A good binder for this site has to solve two problems at once. The surface is built mostly from helices, with acidic and basic side chains scattered among greasy patches, so the binder must cover the oily parts while giving each nearby charge a suitable partner. A charge left alone, or set against its own kind, is expected to cost binding. The target is acyl-CoA dehydrogenase from Nocardioides, possibly just one domain of it; enzymes of this family catalyze an early step in breaking down fatty acids. The binder is an antibody Fv, a heavy-chain and a light-chain variable domain.

Every structure and every ranking here comes from a prediction model's judgment of the interface; nothing has been measured in the lab.

Target sequence: MTALPSPHLLDTLGTAVDARLGADHPDRAFTIKLCAEAIGFSWILSRRMPDGHVGRRARTSAALLLELAFPEMRAGVRHQLSVACEIIATGAHVPLTD
Starting design: VH: EVKLVESGGGLVAPGGSLKLSCAASGFTFSSYSMSWVRQTPEKRLEWVAYINNKGDTTYYPDTVKGRFTISRDNAKNTLYLQMSSLKSEDTAIYYCIRRQNNDRYWGQGTTLTVSS VL: DVLMTQTPLSLPVSLGDQASISCRSSQTLDFGFGLIFLEWYLQKPGQSPKLLIYRASNRLSGVPDRFSGSGSGTDFTLKISRVEAEDLGVYYCFQDDKAPFTFGGGTKLEIK

The two are predicted to dock like this:
Amino acid sequence: MTALPSPHLLDTLGTAVDARLGADHPDRAFTIKLCAEAIGFSWILSRRMPDGHVGRRARTSAALLLELAFPEMRAGVRHQLSVACEIIATGAHVPLTD
Amino acid sequence: EVKLVESGGGLVAPGGSLKLSCAASGFTFSSYSMSWVRQTPEKRLEWVAYINNKGDTTYYPDTVKGRFTISRDNAKNTLYLQMSSLKSEDTAIYYCIRRQNNDRYWGQGTTLTVSS
Amino acid sequence: DVLMTQTPLSLPVSLGDQASISCRSSQTLDFGFGLIFLEWYLQKPGQSPKLLIYRASNRLSGVPDRFSGSGSGTDFTLKISRVEAEDLGVYYCFQDDKAPFTFGGGTKLEIK
């Protein structure tokens, strides 16, 4: 990915991360960065592999990066974040839940 | 309307202890992470404590780690900051803050003065 | 820890002037994708600080478009195109990129 994500996309991702971690969480910025990387990676691959799996690739990439970076984060939280990345990568609305 | 009201500030000798409170109303307190930020007499701002919505995750900068403890009582809608081993550089106005997304709600502040 | 250095400490202006406030971080806040976790606050006398700009360049809803934020890496700028009386006060930059989150020392915008 060579283009910057739209401000709307970054706000949506920030909202999803804040809902799961909290706005002042020490790892908030790094979590947002990792999720943005997973989404961007999926978009880049989808240009080469237009197979309709952009969402699933974003979720898989986010889950891997979050597990590597935050093994101590609760697995349910990592899962919720990876699902949020799937939804965002496909352009759908991300629910605000705990 | 969101309200945050700090209390418990005062004059304390160096090495002393004090517990600050922040009463929250106008929102579902247990759904939000909370922070404390202080402002020194020189008008410098310093983030000093974080606690998540459930109260099971906290964070402190090294300047206060081991001396300050943030806690919350979700049944009473109250945030706390327990301070010990106080130093003159802890003199400040202490604000409780609700931050979520791009929302920023600050209390009016309570003043701690650490002086011999 | 990321040290945030603001310049100038005091910025005297006439109403209608342009104003420019600089903030420098001791470490890069730029990760890519335009993800720069830097905020600008205004504190008016007798009030708590209010958020103006988030992620370096995004104006909070209700903030006038005469405010603009820019920068990357370690160098960040807040500009006010035409200063109004309501803009007077102390401006702070704040990084929430790397804990512990830290504020700049403040810049007082005041009348000449």

H: marks the heavy chain and L: the light chain, each numbered sequentially. In the starting model, the heavy chain gathers around the target's loop at A23, D24, H25 and P26. H:S35 hydrogen-bonds to D24, H:R99 forms a salt bridge with it, and H:D56 pairs with R74. The light chain lies over the helices: L:F33, L:L35 and L:F37 cover greasy surface, L:R55 pairs with the target's D11, L:D96 with R28 and L:D97 with K33. This is the first incumbent, and each step is compared with the incumbent of the moment.

The first step combines L:F31M and L:D97P. L:F31, in CDR-L1, only grazes the target's K33, while L:D97, in CDR-L3, forms a salt bridge with that same lysine. The pair ranks worse, and the incumbent stays. The model finds no reliable placement for either new side chain. Proline cannot replace aspartate's negative charge, a likely part of the problem, though the methionine may share the blame.

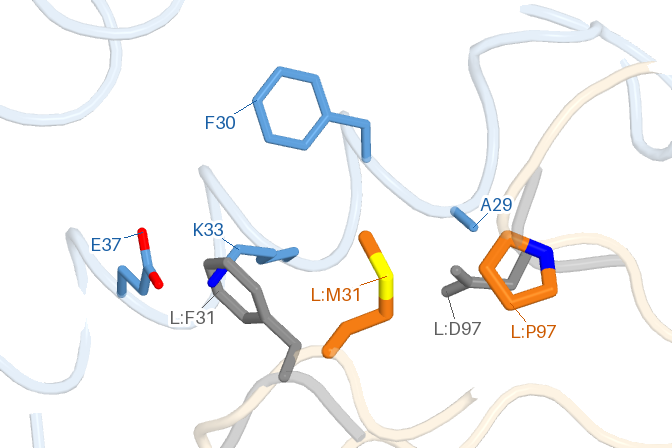
L:F31M and L:D97P near target residues A29, F30, K33 and E37, with the old side chains gray, the new ones orange and the target blue. These views use one predicted model apiece and draw its polar contacts as dashes; some don't hold up in repeat predictions, and the text doesn't count them.

The next step is L:D97Y alone, at the aspartate that pairs with the target's K33. The calculation disfavors it, so the incumbent is unchanged. The tyrosine has no dependable position in the model. It is large and aromatic but neutral, so the loss of a negative charge facing a lysine is a plausible reason.

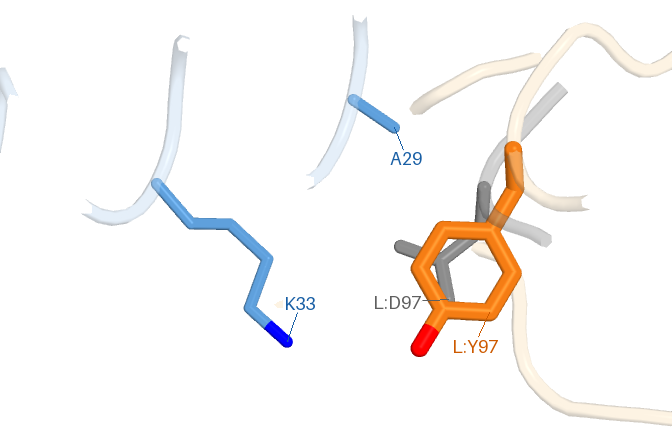
L:D97Y near target residues A29 and K33.

Step three joins H:R99S with L:Y54F. H:R99, in CDR-H3, packs on the target's D24 and forms a salt bridge with it; L:Y54, a framework residue, packs on D11 and hydrogen-bonds to it. The double mutant underperforms in silico and is dropped. Its contacts cannot be read with confidence, but serine lacks arginine's charge and phenylalanine lacks tyrosine's hydroxyl, so both acids probably lose a partner. The step cannot say which loss matters more.

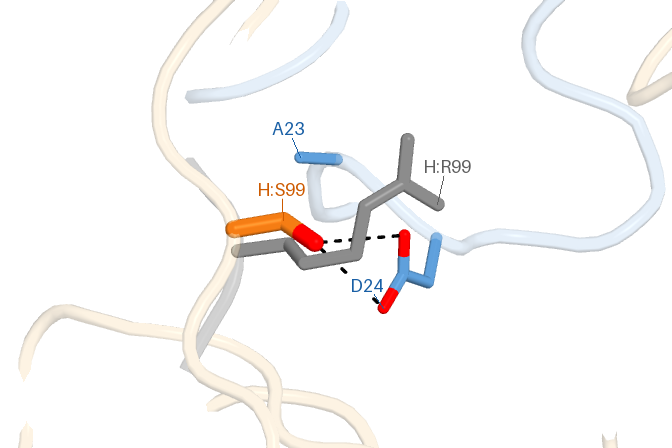
H:R99S near target residues A23 and D24.

L:R55Y comes next, in CDR-L2. The arginine forms a salt bridge with the target's D11, hydrogen-bonds to the backbone of P7 and packs on L10. The mutation is predicted to diminish binding, and the incumbent holds. No trustworthy pose emerges for the tyrosine. Being neutral, it cannot restore the salt bridge to D11, which probably hurts.

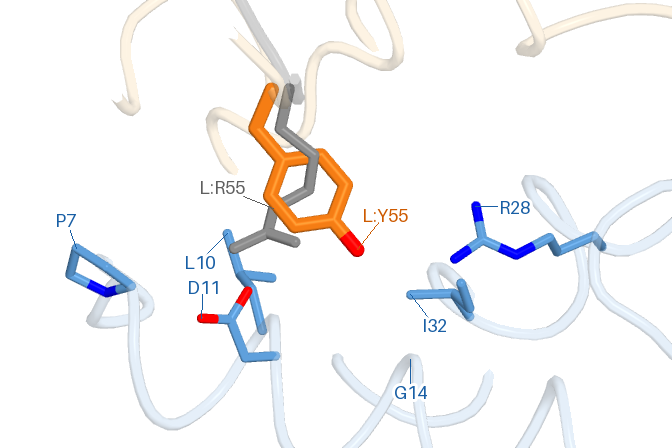
L:R55Y near target residues P7, L10, D11, G14, R28 and I32.

Step five pairs H:N102S with L:F33D. H:N102, in CDR-H3, touches the target's D11 only lightly, whereas L:F33, in CDR-L1, packs on M1, A36, E37 and G40. Predicted binding is reduced, and the design is set aside. The model leaves both replacements without a firm position. The aspartate swaps a greasy ring for a negative charge near the target's E37, a likely mismatch, but the serine's share is unknown.

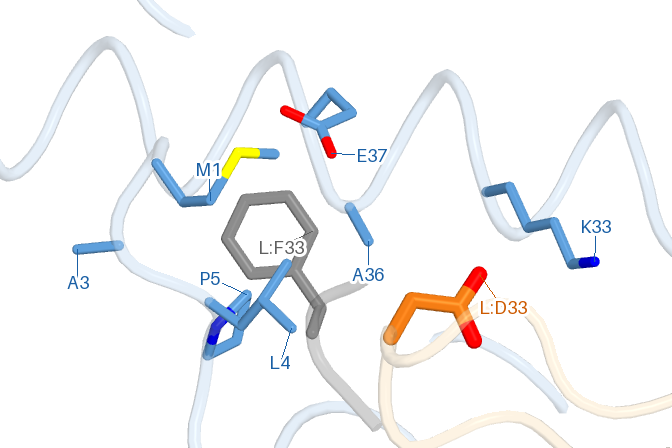
L:F33D near target residues M1, A3, L4, P5, K33, A36 and E37.

The sixth step makes H:S35N and L:G34P. H:S35, in CDR-H1, hydrogen-bonds to the target's D24; L:G34, in CDR-L1, has no lasting contact with the target. The pair ranks worse than the incumbent, which remains. Neither new residue is placed convincingly. Asparagine is still polar but larger, and proline is much stiffer than glycine, so either could disturb its surroundings.

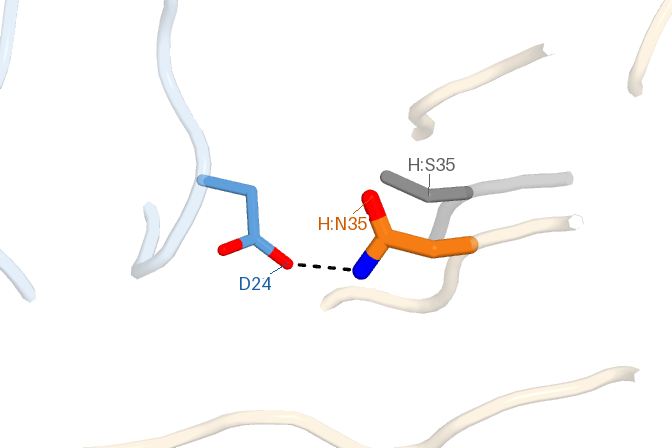
H:S35N near target residue D24.

In step seven, H:N102L accompanies L:G34Y. The asparagine still only brushes the target's D11, and the glycine still makes no steady contact. The calculation disfavors the combination, leaving the incumbent in place. Where the new side chains settle is unclear. Leucine gives up asparagine's polarity beside an acid, and tyrosine puts bulk where there was none; the two effects cannot be separated.

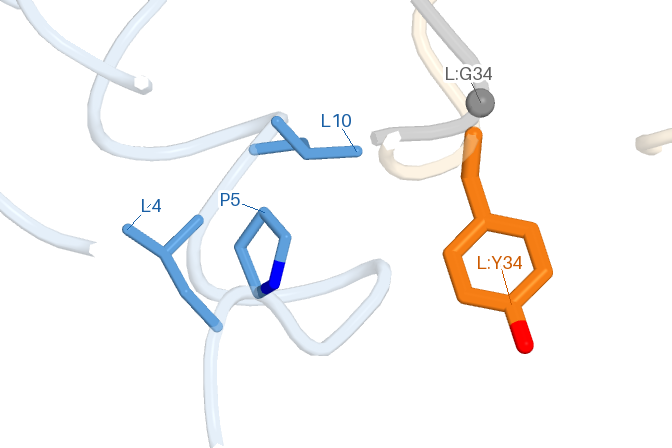
L:G34Y near target residues L4, P5 and L10.

Step eight tests H:Y59Q with L:F37L. H:Y59, in CDR-H2, packs on the target's P26, and L:F37, in CDR-L1, packs on A29, I32 and K33. This version underperforms in silico and goes no further. The predicted contacts are too uncertain to interpret. Both mutations remove an aromatic ring from a packed position, which may weaken the cover over the target, but neither can be blamed alone.

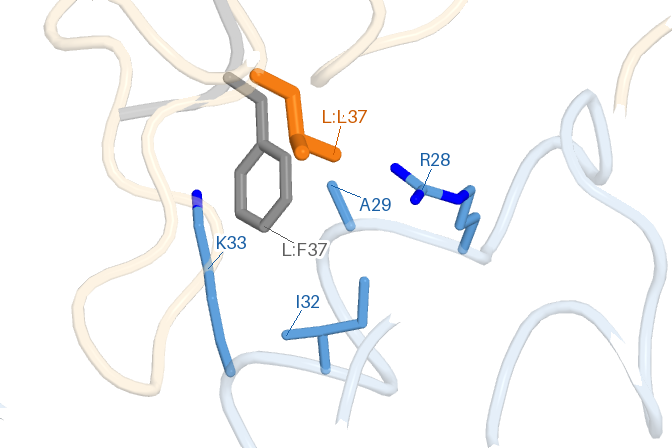
L:F37L laid onto the earlier design's pose, near target residues R28, A29, I32 and K33.

Step nine brings H:S33A and L:G34I. H:S33, in CDR-H1, hydrogen-bonds to the backbone of the target's A23, while L:G34 again starts without a steady contact. Together they are predicted to diminish binding, and the incumbent survives. The model commits to no clear arrangement for them. Alanine has no hydroxyl to keep that hydrogen bond, and isoleucine adds bulk in the light-chain loop, so the cause stays open.

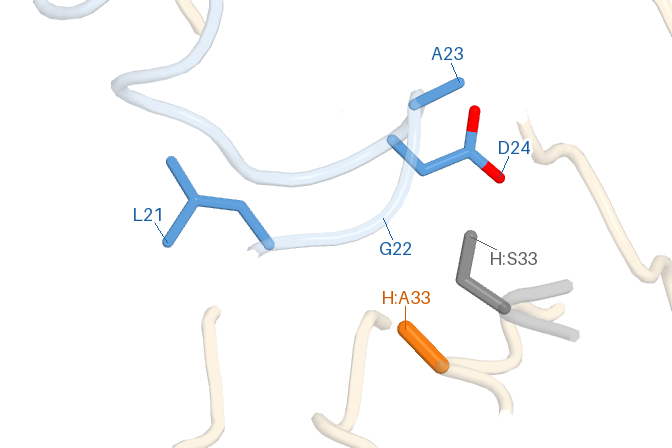
H:S33A near target residues L21, G22, A23 and D24.

L:G34L is then tried alone, replacing the same contact-free glycine. It ranks worse, so the glycine stays. Leucine gets no settled pose. With no target contact to lose, the likelier trouble is the added side chain itself, crowding or reshaping the loop.

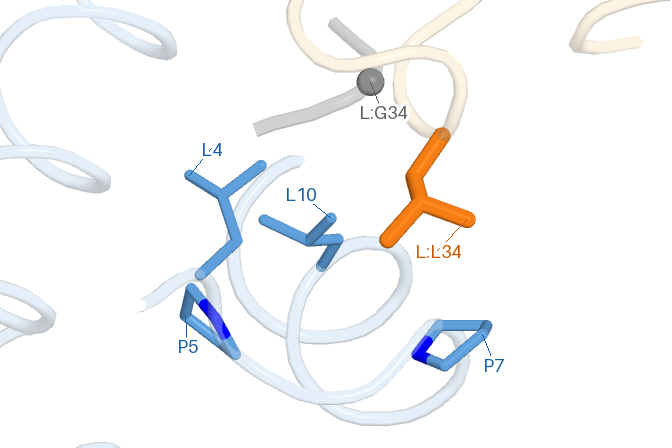
L:G34L near target residues L4, P5, P7 and L10.

Step eleven couples L:D96E and L:F101W, both in CDR-L3. L:D96 forms a salt bridge with the target's R28, and L:F101 packs on D24, H25 and P26. Predicted binding is reduced, and the incumbent is kept. The new contacts are not resolved. Since glutamate keeps the charge and tryptophan keeps the aromatic character, the contacts give no firm explanation; both side chains are larger, and fit may be the issue.

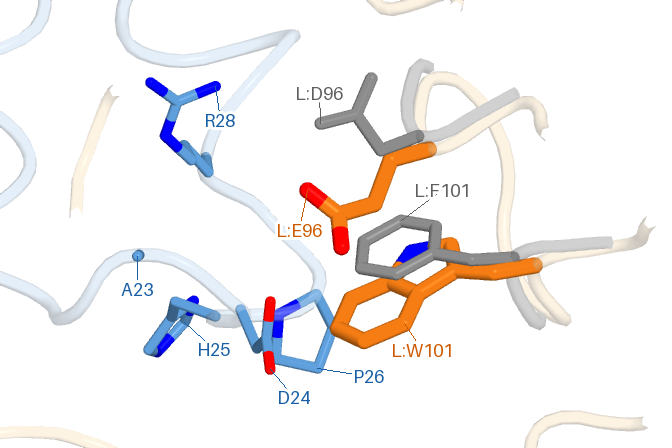
L:F101W and L:D96E laid onto the earlier design's pose, near target residues A23, D24, H25, P26 and R28.

Step twelve is H:T57E, in CDR-H2, where the threonine merely grazes the target's H25. The mutant outperforms the incumbent in silico and takes its place. H:E57 now packs on H25 and hydrogen-bonds to it, and H:S35 gains packing on D24. Glutamate is longer than threonine and carries a negative charge, which probably suits a histidine neighbor.

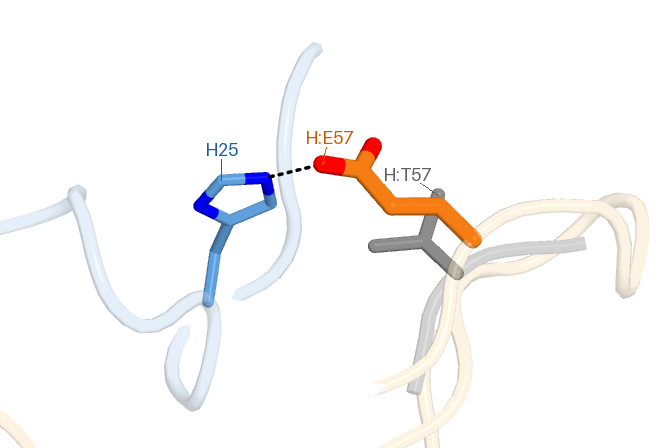
H:T57E near target residue H25.

Working from that new incumbent, step thirteen combines H:S33Y and H:S35W in CDR-H1. H:S33 now lightly touches the target's L21, G22, A23 and D24, while H:S35 hydrogen-bonds to D24 and packs on it. The double mutant ranks far worse, and the design with H:E57 stays. The model cannot place either ring with confidence. Two small residues become two bulky ones where the chains meet closely, so crowding is a reasonable guess.

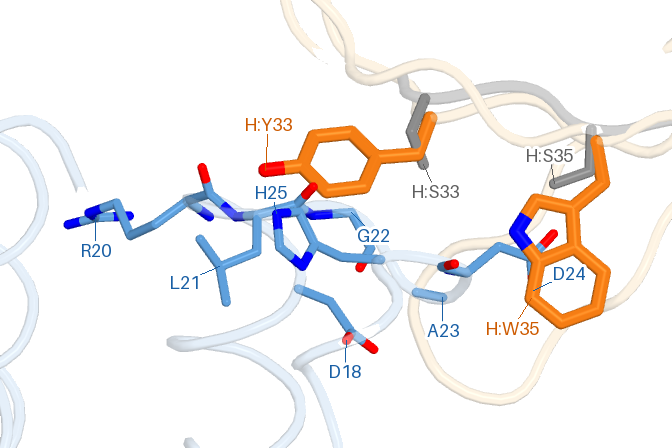
H:S33Y and H:S35W laid onto the earlier design's pose, near target residues D18, R20, L21, G22, A23, D24 and H25.

Step fourteen makes H:N101K and L:F33I. H:N101, in CDR-H3, packs on the target's T15, hydrogen-bonds to it, and makes a backbone hydrogen bond to D18. L:F33 packs on L4, P5, A36, E37 and G40. The pair is predicted to boost binding by a large margin and becomes the incumbent. Yet its own contacts are thinner: H:K101 only skims T15, D18 and R28, and L:I33 packs on E37 alone. The gains lie elsewhere, with H:W47 packing on D24, H:R104 forming a salt bridge with D24, and H:N102 hydrogen-bonding to D11. H:S35 loses its contacts with D24, and H:Y50 its hydrogen bond to the backbone of L21. A shifted heavy chain may account for the improvement, but the contacts don't show which mutation drives it.

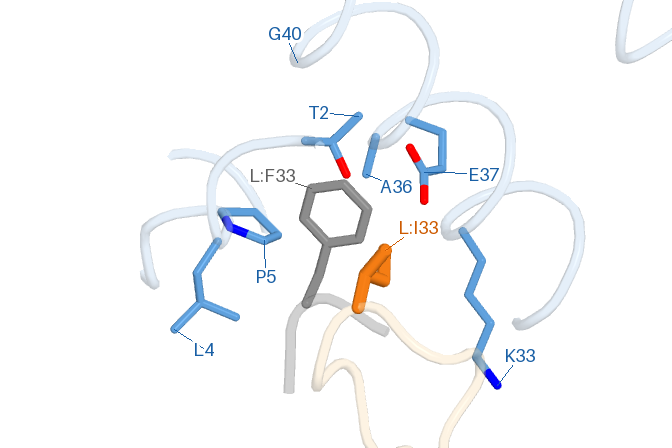
L:F33I near target residues T2, L4, P5, K33, A36, E37 and G40.

Step fifteen changes CDR-L1 twice, with L:G32F and L:L35V. The glycine has no steady target contact; the leucine packs on the target's L10 and K33. The calculation favors the pair, which replaces the incumbent. L:F32 now packs on F30, K33, L34 and E37. L:V35 packs on P5, L10 and K33, and its backbone hydrogen-bonds to K33, while L:F31 loses its packing on that lysine. The new ring probably helps by covering greasy surface, though the valine's part cannot be separated.

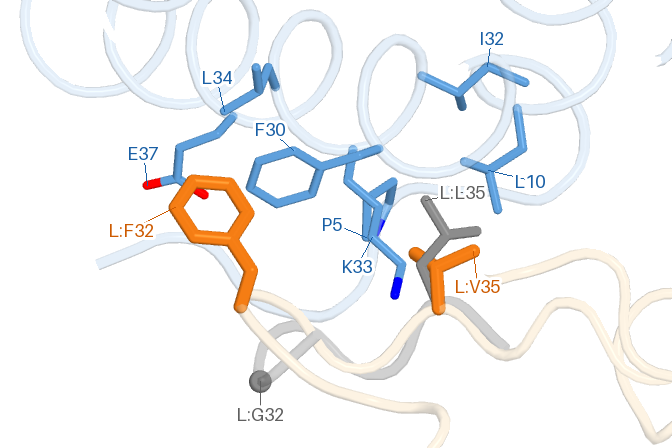
L:L35V and L:G32F near target residues P5, L10, F30, I32, K33, L34 and E37.

This last design is the overall best, and it ranks far better than the start. It carries H:T57E, H:N101K, L:G32F, L:F33I and L:L35V.

Final design: VH: EVKLVESGGGLVAPGGSLKLSCAASGFTFSSYSMSWVRQTPEKRLEWVAYINNKGDETYYPDTVKGRFTISRDNAKNTLYLQMSSLKSEDTAIYYCIRRQKNDRYWGQGTTLTVSS VL: DVLMTQTPLSLPVSLGDQASISCRSSQTLDFFIGVIFLEWYLQKPGQSPKLLIYRASNRLSGVPDRFSGSGSGTDFTLKISRVEAEDLGVYYCFQDDKAPFTFGGGTKLEIK

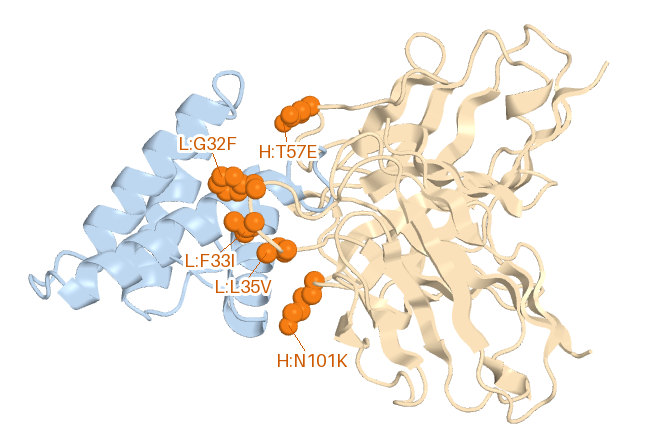
The whole final complex, with the target pale blue, the binder pale orange and the side chains that differ from the start shown as orange spheres.

What does this target want from a binder? Around its loop, the predictions favor a polar, acidic side chain at H:57 to meet H25, the clearest gain because that mutation was tested alone. Basic residues suit the acids: H:R99 and H:R104 pair with D24 in the final model, and L:R55 with D11, where a neutral tyrosine fares worse. L:97 should stay acidic to face K33. On the helices, CDR-L1 needs greasy cover, with an aromatic at L:32, aliphatics at L:33 and L:35, and the aromatic kept at L:37, though these lessons come from paired mutations.

Some positions are better left alone. All four replacements of L:G34 rank worse, one of them on its own, so glycine looks preferred even without touching the target. Bulk at H:33 and H:35 is also best avoided, with the same caution about pairing. Charge still leaves room for improvement: in the final model L:D96 sits near the target's D24 and H:R99 near R28, like beside like, although the one change tried at L:96 kept its charge and came with another mutation.